# Side-chain replacements in a minibinder against a putative TetR family regulator

The target was a putative TetR family transcriptional regulator from Gordonia hirsuta.

Target sequence: MLDAAAQVLVEEGYANFTVNAVTRRAGASKSTVYSWFGNREGLLQAVVNTHYDRSSEWLRPHPDGPRKALLRFAAALIQSLQDDLAVAITRAAMSAPELRKIQLAGGYGRVQPLTAEFLRQAARAGDLRIDDPDAAAKAFFGLVVQDDQVLRLLGEARLTPQEVRVRAEFAVGAFFRVYAP

Starting binder sequence: DEDLGMMKFLLEMIQRNYNALDAVRKYGDDGSSSDDTDDIIEYLINLLRRLLSILEAFVDDYHHHHHHDDDDDDDIDIIEAFIRIFRRALRR

Here is the predicted structure of the unmutated complex.
């Protein structure tokens, strides 16, 4: 069901995202959609929330320290934000302020506080020197995300896996140069 | 309006990149004569200039495709004012 909804959003766009289109693709009934998701908007909210659920799992402690943890997180973030579904959600959100609110809450609103807490713990351990963990988290996302989402919206191809690694290494390297103990 | 939505998204991206530049300037300068973070600062300034140029292109395109419609003019005026102010700030 949600995979079919995501495909409709990517392939047909926000304007053509309907319960009919999704149920035809999934081979499911409209009554199933209404029972589980309420309406078109509830179905779309479920697609967006499911897309962002994994992001909270990307930032985990690493046996080799916080630099490796942040490298893994940065690479996952860069790649996820360039996915066709991520682009489709962002494009849809440009016409739908309520969808933009859901996108921000599920994305940056969820992971930014988690990142700030991770950075605070790394600073307490002496691995970084950070006066304001919330500001440091915002700076980290600025270094990582850059203009990749904008370029994808304008039709440019995704970064290759090697380009993602190079970008993640640049971003984390710069972050540690700024916040060195 | 999709064009206005894109312009607002660009403003968000500019702000996120500026947060990085601000942090590098505030915390990356150790007061030495070394060029320790100058390459990062230059990289971020060039990135911000590119984002700003993209935003300006959308503003110009908006003017070619829309006759002056009172409903959206205030938002466009605010965006244009931001562009002027922000370009000036980046030169410092």
């Amino acid at each position: 069901m949600l995979d079919a909804a995501a495909q409709v959003l990517v392939e047909e766009g926000y304007a053509n995202f309907t319960v009919n289109a999704v149920t035809r693709r999934a081979g499911a009934s409209k009554s199933t959609v209404y029972s589980w998701f309420g309406n078109r908007e509830g179905l779309l909210q479920a697609v967006v929330n499911t897309h962002y659920d994994r992001s909270s799992e990307w930032l985990r402690p690493h046996p080799d320290g916080p630099r490796k943890a942040l490298l893994r997180f940065a690479a996952a973030l860069i790649q996820s934000l360039q996915d066709d579904l991520a682009v489709a959600i962002t494009r849809a959100a440009m016409s739908a302020p309520e969808l933009r609110k859901i996108q921000l809450a599920g994305g940056y609103g969820r992971v930014q506080p988690l990142t700030a807490e991770f950075l605070r713990q790394a600073a307490r351990a002496g691995d970084l020197r950070i006066d304001d963990p919330d500001a440091a988290a915002k700076a980290f996302f600025g270094l990582v995300v850059q203009d990749d989402q904008v370029l994808r919206l304008l039709g440019e191809a995704r970064l290759t896996p090697q380009e993602v690694r190079v970008r993640a290494e640049f971003a984390v390297g710069a972050f540690f140069r700024v916040y060195a103990p | 309006d999709e064009d206005l939505g894109m312009m607002k998204f660009l403003l968000e991206m500019i702000q996120r990149n500026y947060n990085a530049l601000d942090a590098v300037r505030k915390y990356g300068d150790d007061g030495s004569s070394s060029d320790d973070t100058d390459d990062i600062i230059e990289y971020l300034i060039n990135l911000l200039r590119r984002l700003l140029s993209i935003l300006e292109a959308f503003v110009d395109d908006y003017h070619h495709h829309h006759h002056h419609d009172d409903d959206d003019d205030d938002d466009i005026d605010i965006i244009e004012a931001f562009i002027r102010i922000f370009r000036r700030a980046l030169r410092r």

All structures and binding effects described here were predicted by computation, and none was measured in the laboratory.

## Gly28Ala+Ile40Leu+Leu51Trp

In the starting binder, the first baseline, Gly28 grazed target Val178, Ile40 rested on target Ala174 and Arg177, and Leu51 lay against target Asp147 and Val150. In simulations, this mutant bound far less favorably and was discarded. Ala28 made no stable contact, Leu40 traded target Arg177 for Phe170, and Trp51 kept leucine's partners. The bulky indole or the altered branching at position 40 may have fitted poorly.

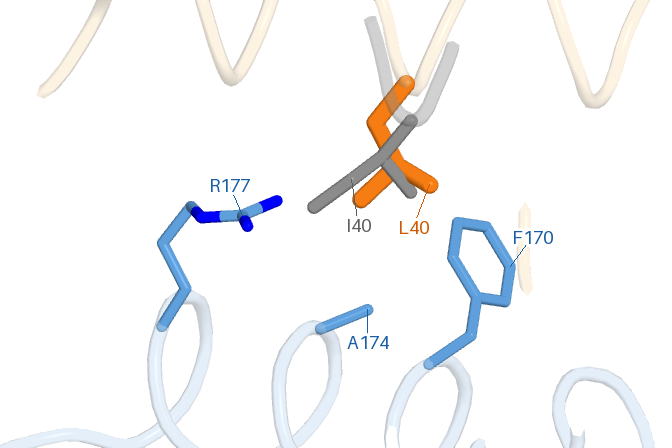
Ile40Leu beside target Phe170, Ala174 and Arg177, with the old side chain gray, the new one orange and target residues blue. Dashes in these pictures mark polar contacts in a single prediction; the discussion ignores those that don't recur across predictions.

## Asn17Asp+Leu47Asn+Leu51Arg

Binder Asn17 hydrogen-bonded to the backbone of target Gln146, while Leu47 and Leu51 together covered target Gln146, Asp147 and Val150. When these replacements were introduced, predicted binding held roughly steady, and the baseline stayed. Asp17 lost its contacts, but Asn47 hydrogen-bonded to target Gln146, and Arg51 bonded to the target's Val145 backbone and formed a salt bridge with its Asp147. These polar gains possibly offset the losses.

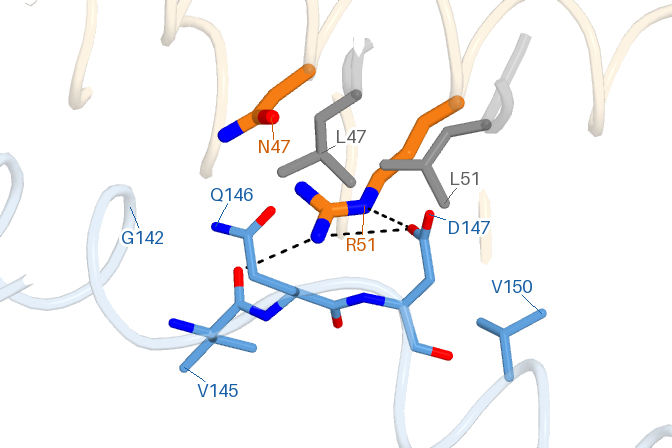
Leu51Arg and Leu47Asn near target Val145, Gln146 and Asp147.

## Glu2Pro+Asp36Glu

Binder Glu2 brushed target Ser95, and Asp36 made a backbone hydrogen bond to target Arg177. The pair improved predicted affinity, and this mutant became the baseline. Pro2 remained peripheral, whereas Glu36 formed a salt bridge with target Arg177, which also gained a hydrogen bond from binder Thr37 and lost its bridge to binder Asp39. Glutamate's longer reach plausibly helped, although neither replacement was tested alone.

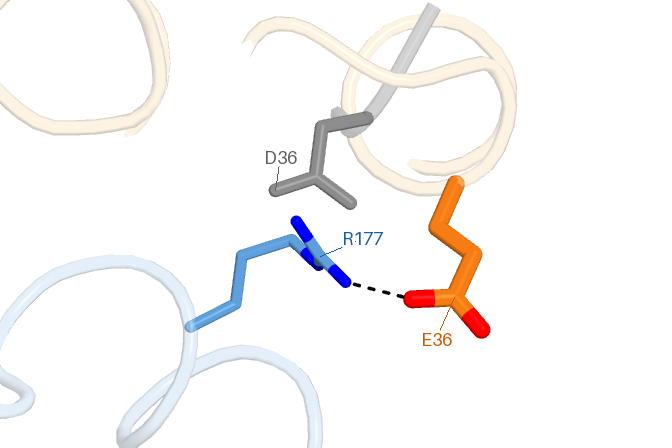
Asp36Glu beside target Arg177, with the old binder superimposed on the new pose.

## Phe9Met+Leu47Asp

Binder Phe9 nestled among target Thr90, Met94, Arg100, Gln149, Val150 and Leu153, and Leu47 met target Gln146 and Asp147. The mutant was predicted to associate far less readily than the baseline and was dropped. Met9 retained only target Thr90, Met94 and Arg100, and Asp47 placed a negative charge near target Asp147. Both reduced packing and repulsion probably contributed.

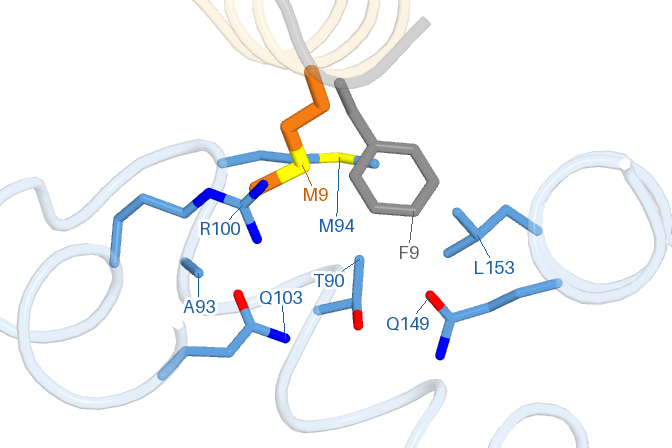
Phe9Met among target Thr90, Met94, Arg100 and Leu153.

## Met6Phe+Asn19Asp+Asp60Arg

Binder Met6 touched target Met94, Leu153 and Leu154, Asn19 touched target Lys138, and Asp60 had no lasting partner. The simulated mutant bound about as favorably as the baseline, which was retained. Phe6 and Asp19 kept the same neighbors, and Arg60 stayed unengaged. The hydrophobic patch facing position 6 apparently accepted either nonpolar side chain.

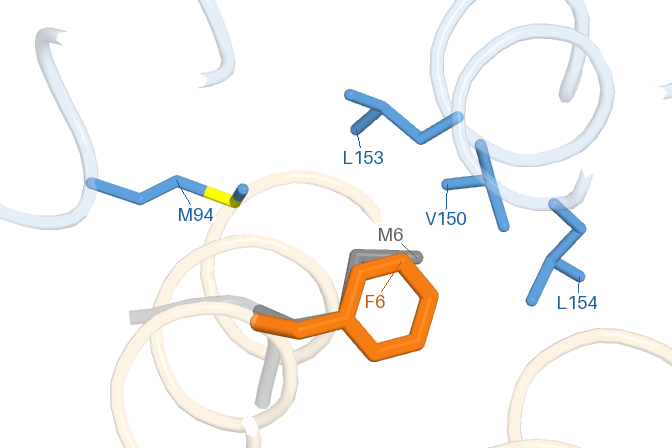
Met6Phe beside target Met94, Leu153 and Leu154.

## Ala20Thr+Ile40Tyr

Binder Ala20 sat against target Gly142 and Leu143, and Ile40 against target Ala174. With both replaced, predicted binding declined sharply, and the baseline stood. The complex could not be modelled with confidence, so no contacts explained the result. Crowding was conceivable, since both enlarged side chains occupied positions that had faced small target residues.

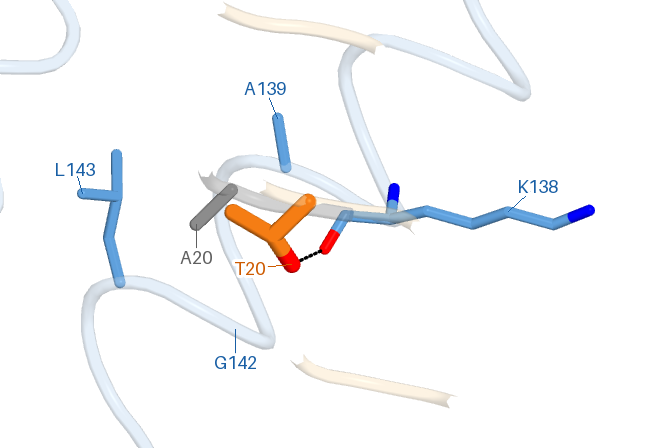
Ala20Thr with target Ala139, Gly142 and Leu143.

## Asn17Ala+Tyr27Phe+Asp77Arg

Binder Asn17 bonded to the backbone of target Gln146, Tyr27 leaned on target Val178 and Tyr179, and Asp77, in the third helix, had no stable contact. These replacements raised computed affinity and were carried into the baseline. Ala17 only skimmed target Gly142, Phe27 lay against target Arg177 and Val178, and Arg77 remained free, while binder Ala20 gained target Ala139. Shedding polar groups may have eased burial of the first helix, though the individual effects were not separable.

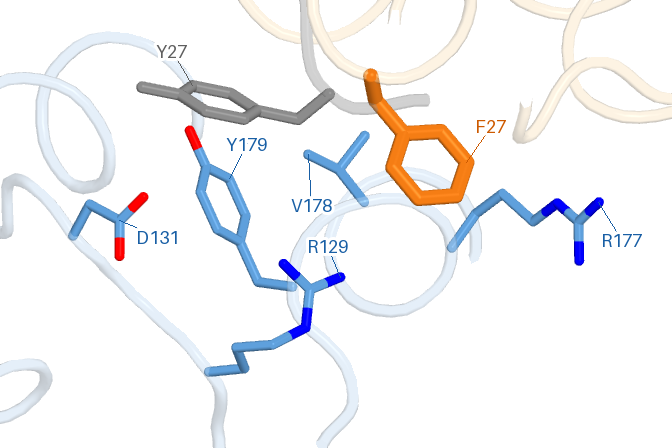
Tyr27Phe near target Arg177, Val178 and Tyr179.

## Leu44Met+Arg50His+Leu51Tyr

On the binder's second helix, Leu44 touched target Leu143, Arg50 formed a salt bridge with target Asp147, and Leu51 covered target Asp147 and Val150. The modelled mutant associated far less readily and was set aside. Met44 kept its partner, His50 offered a hydrogen bond in place of the salt bridge, and Tyr51 bonded to the backbone of target Gln146. The lost charge pair and the bulk at position 51 were plausible causes.

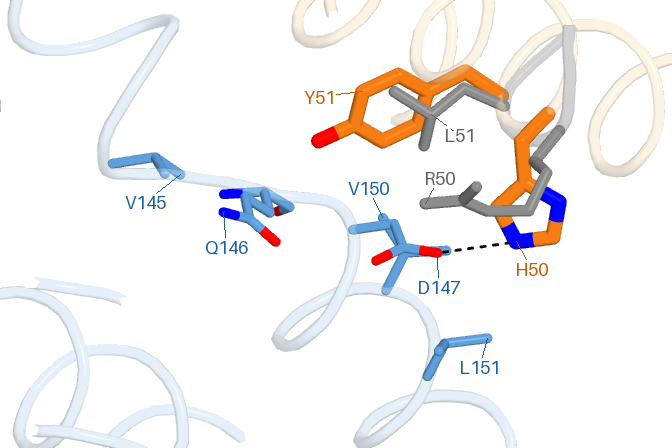
Leu51Tyr and Arg50His near target Gln146, Asp147 and Val150.

## Met6Phe+Met13His+Asn19Asp

Binder Met6 adjoined target Met94, Leu153 and Leu154, Met13 met target Val150, and Asn19 met target Lys138. In simulations, binding was about as favorable as for the baseline, which remained in place. All three new residues preserved those contacts, although binder Ile54 lost target Val150. The positions seemed tolerant of these side chains.

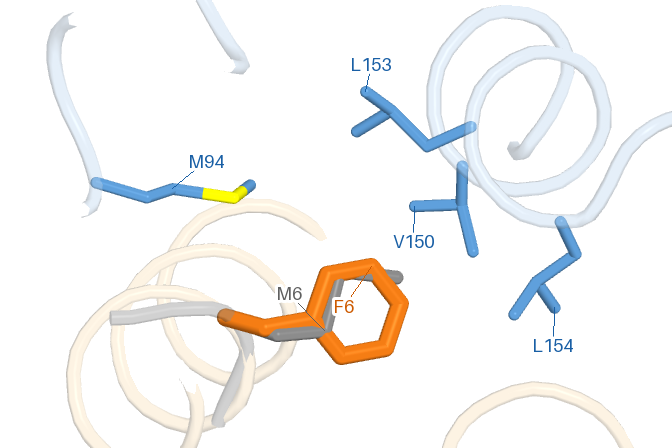
Met6Phe among target Met94, Val150, Leu153 and Leu154.

## Ser34Gly+Leu51Gln

Ser34, in a binder loop, scarcely reached target Arg177, while Leu51 contacted target Asp147 and Val150. When the pair was introduced, predicted binding declined, and the mutant was not kept. Gly34 was similarly marginal, but Gln51 lost target Val150. A neutral amide probably surrendered hydrophobic contact without the compensating salt bridge that arginine had made.

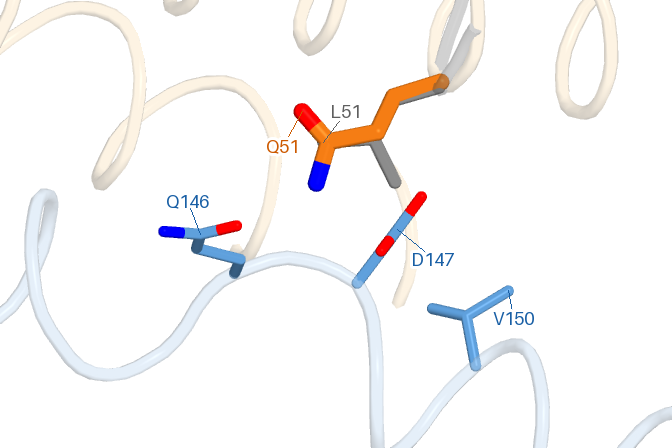
Leu51Gln beside target Gln146, Asp147 and Val150.

## Ala23Leu+Glu36Asp

Binder Ala23 lightly touched target Ala139, Val178 and Tyr179, and Glu36 paired with target Arg177. The replacements greatly weakened predicted affinity and were rejected. Leu23 pressed against target Ala139, which binder Ala20 no longer reached, and Asp36 touched target Arg177 without a salt bridge. This was consistent with a preference for glutamate, but crowding by leucine could equally have mattered.

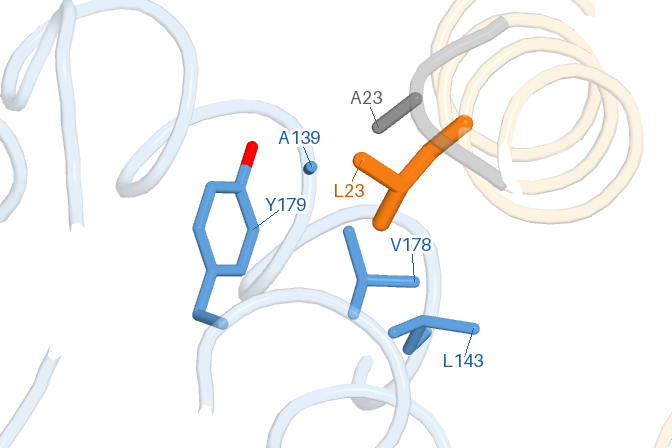
Ala23Leu among target Ala139, Leu143, Val178 and Tyr179.

## Phe9Met+Phe27Trp+Leu47His

Binder Phe9 occupied the site around target Met94 and Leu153, Phe27 met target Arg177 and Val178, and Leu47 met target Gln146 and Asp147. The mutant was computed to associate far less readily, leaving the baseline unchanged. Met9 held only target Thr90 and Arg100. Trp27 hydrogen-bonded to the backbone of target Val178, and His47 to target Gln146, but these bonds apparently could not make up for lost packing.

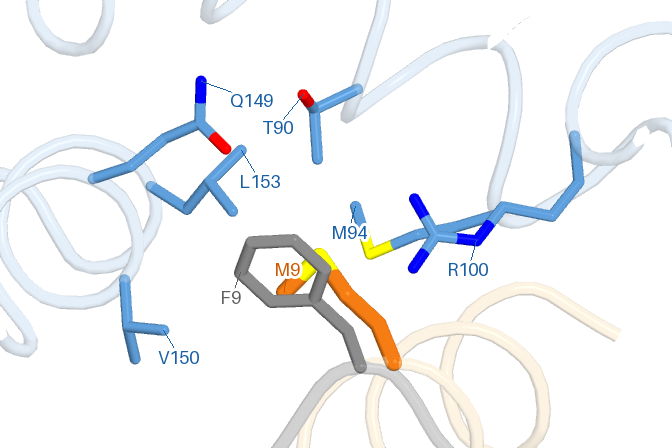
Phe9Met near target Thr90, Met94, Arg100 and Val150.

## Arg16His+Ala20Val+Tyr43Arg

Binder Arg16 lay on target Tyr108, near the like-charged target Arg100. Ala20 faced target Ala139, Gly142 and Leu143, and Tyr43 hydrogen-bonded to target Gln146 while touching target Phe170. In the simulated complex, the mutant bound far less favorably, and it was discarded. His16 made only glancing contacts, Val20 kept alanine's neighbors, and Arg43 lost target Gln146. These losses, perhaps with strain from the branched valine, seemingly outweighed any relief of repulsion.

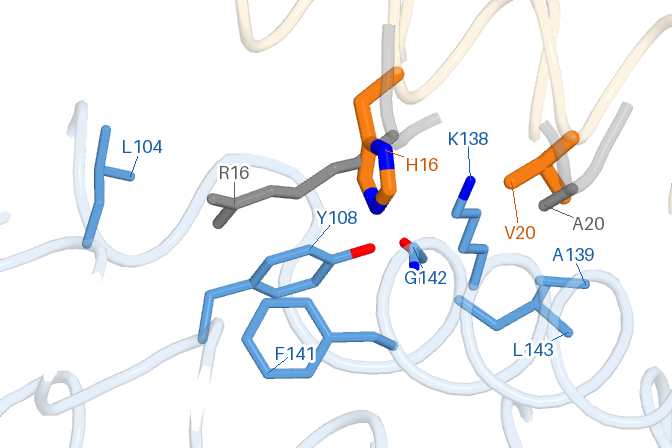
Ala20Val and Arg16His near target Tyr108, Ala139, Gly142 and Leu143.

## Phe27Trp+Tyr43Met+Leu47Tyr

Binder Phe27 rested on target Arg177 and Val178, Tyr43 on target Gln146 and Phe170, and Leu47 on target Gln146 and Asp147. With all three replaced, modelled binding fell steeply, and the baseline was kept. Trp27 extended to target Arg129, Ile130 and Asp131, and Tyr47 bonded to the target backbone at Val145 and Gln146, but Met43 lacked the former hydrogen bond. Binder Phe9, Asn19 and Ala20 also lost contacts, suggesting that the larger rings unsettled the first helix.

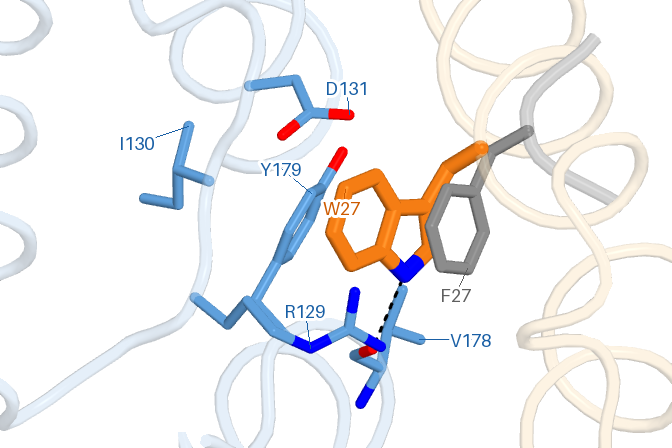
Phe27Trp near target Arg129, Asp131 and Val178, with the old binder superimposed on the new pose.

## Met13His+Ser34Asp

Binder Met13 contacted target Val150, and Ser34 lay at the edge of target Arg177. The pair left predicted affinity essentially as it was and was not adopted. His13 kept its partner and Asp34 formed a salt bridge with target Arg177, while binder Ile54 again lost target Val150. The new bridge perhaps added little because binder Glu36 already engaged that arginine.

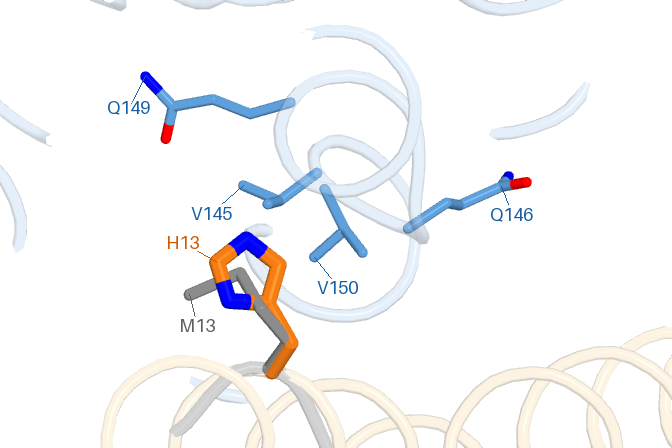
Met13His beside target Gln146, Gln149 and Val150.

## The final design and the target's preferences

The best design was Glu2Pro+Asn17Ala+Tyr27Phe+Asp36Glu+Asp77Arg, which was predicted to bind better than the starting binder through a confidently modelled interface.

Final binder sequence: DPDLGMMKFLLEMIQRAYNALDAVRKFGDDGSSSDETDDIIEYLINLLRRLLSILEAFVDDYHHHHHHDDDDDDDIRIIEAFIRIFRRALRR

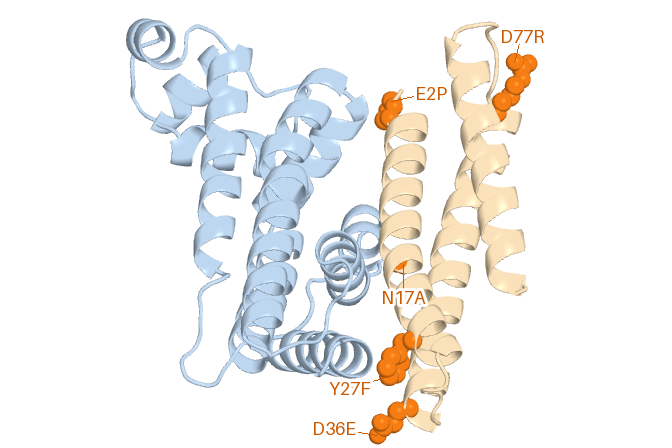
The final complex, with the target pale blue, the binder pale orange and side chains differing from the start as orange spheres.

The predictions favored a largely nonpolar face across the binder's first two helices, although grouped replacements made each positional preference an inference. On the first helix, they favored phenylalanine at position 9, in the site around target Met94, and small alanines at 17, 20 and 23, near target Ala139 and Gly142. Phenylalanine suited position 27 against target Val178, while position 6 accepted methionine or phenylalanine, and position 13 methionine or histidine.

On the second helix, they favored Ile40 against target Ala174 and leucines at 44, 47 and 51 along target Leu143 to Val150. Polar contacts complemented this packing: binder Glu36 with target Arg177, Tyr43 with target Gln146, and Arg50 with target Asp147. The salt bridge from binder Glu12 to target Arg100 and the packing of binder Leu10, Val24, Ile54 and Phe58 also belonged to the interface, but these residues were never varied.

The predictions disfavored mutants that removed the ring at 9 or 43, enlarged 20 or 23, placed tryptophan at 27 or aromatic residues at 47 or 51, or set an acid at 47 beside target Asp147. Additional hydrogen bonds did not reliably improve predicted binding where existing packing was lost.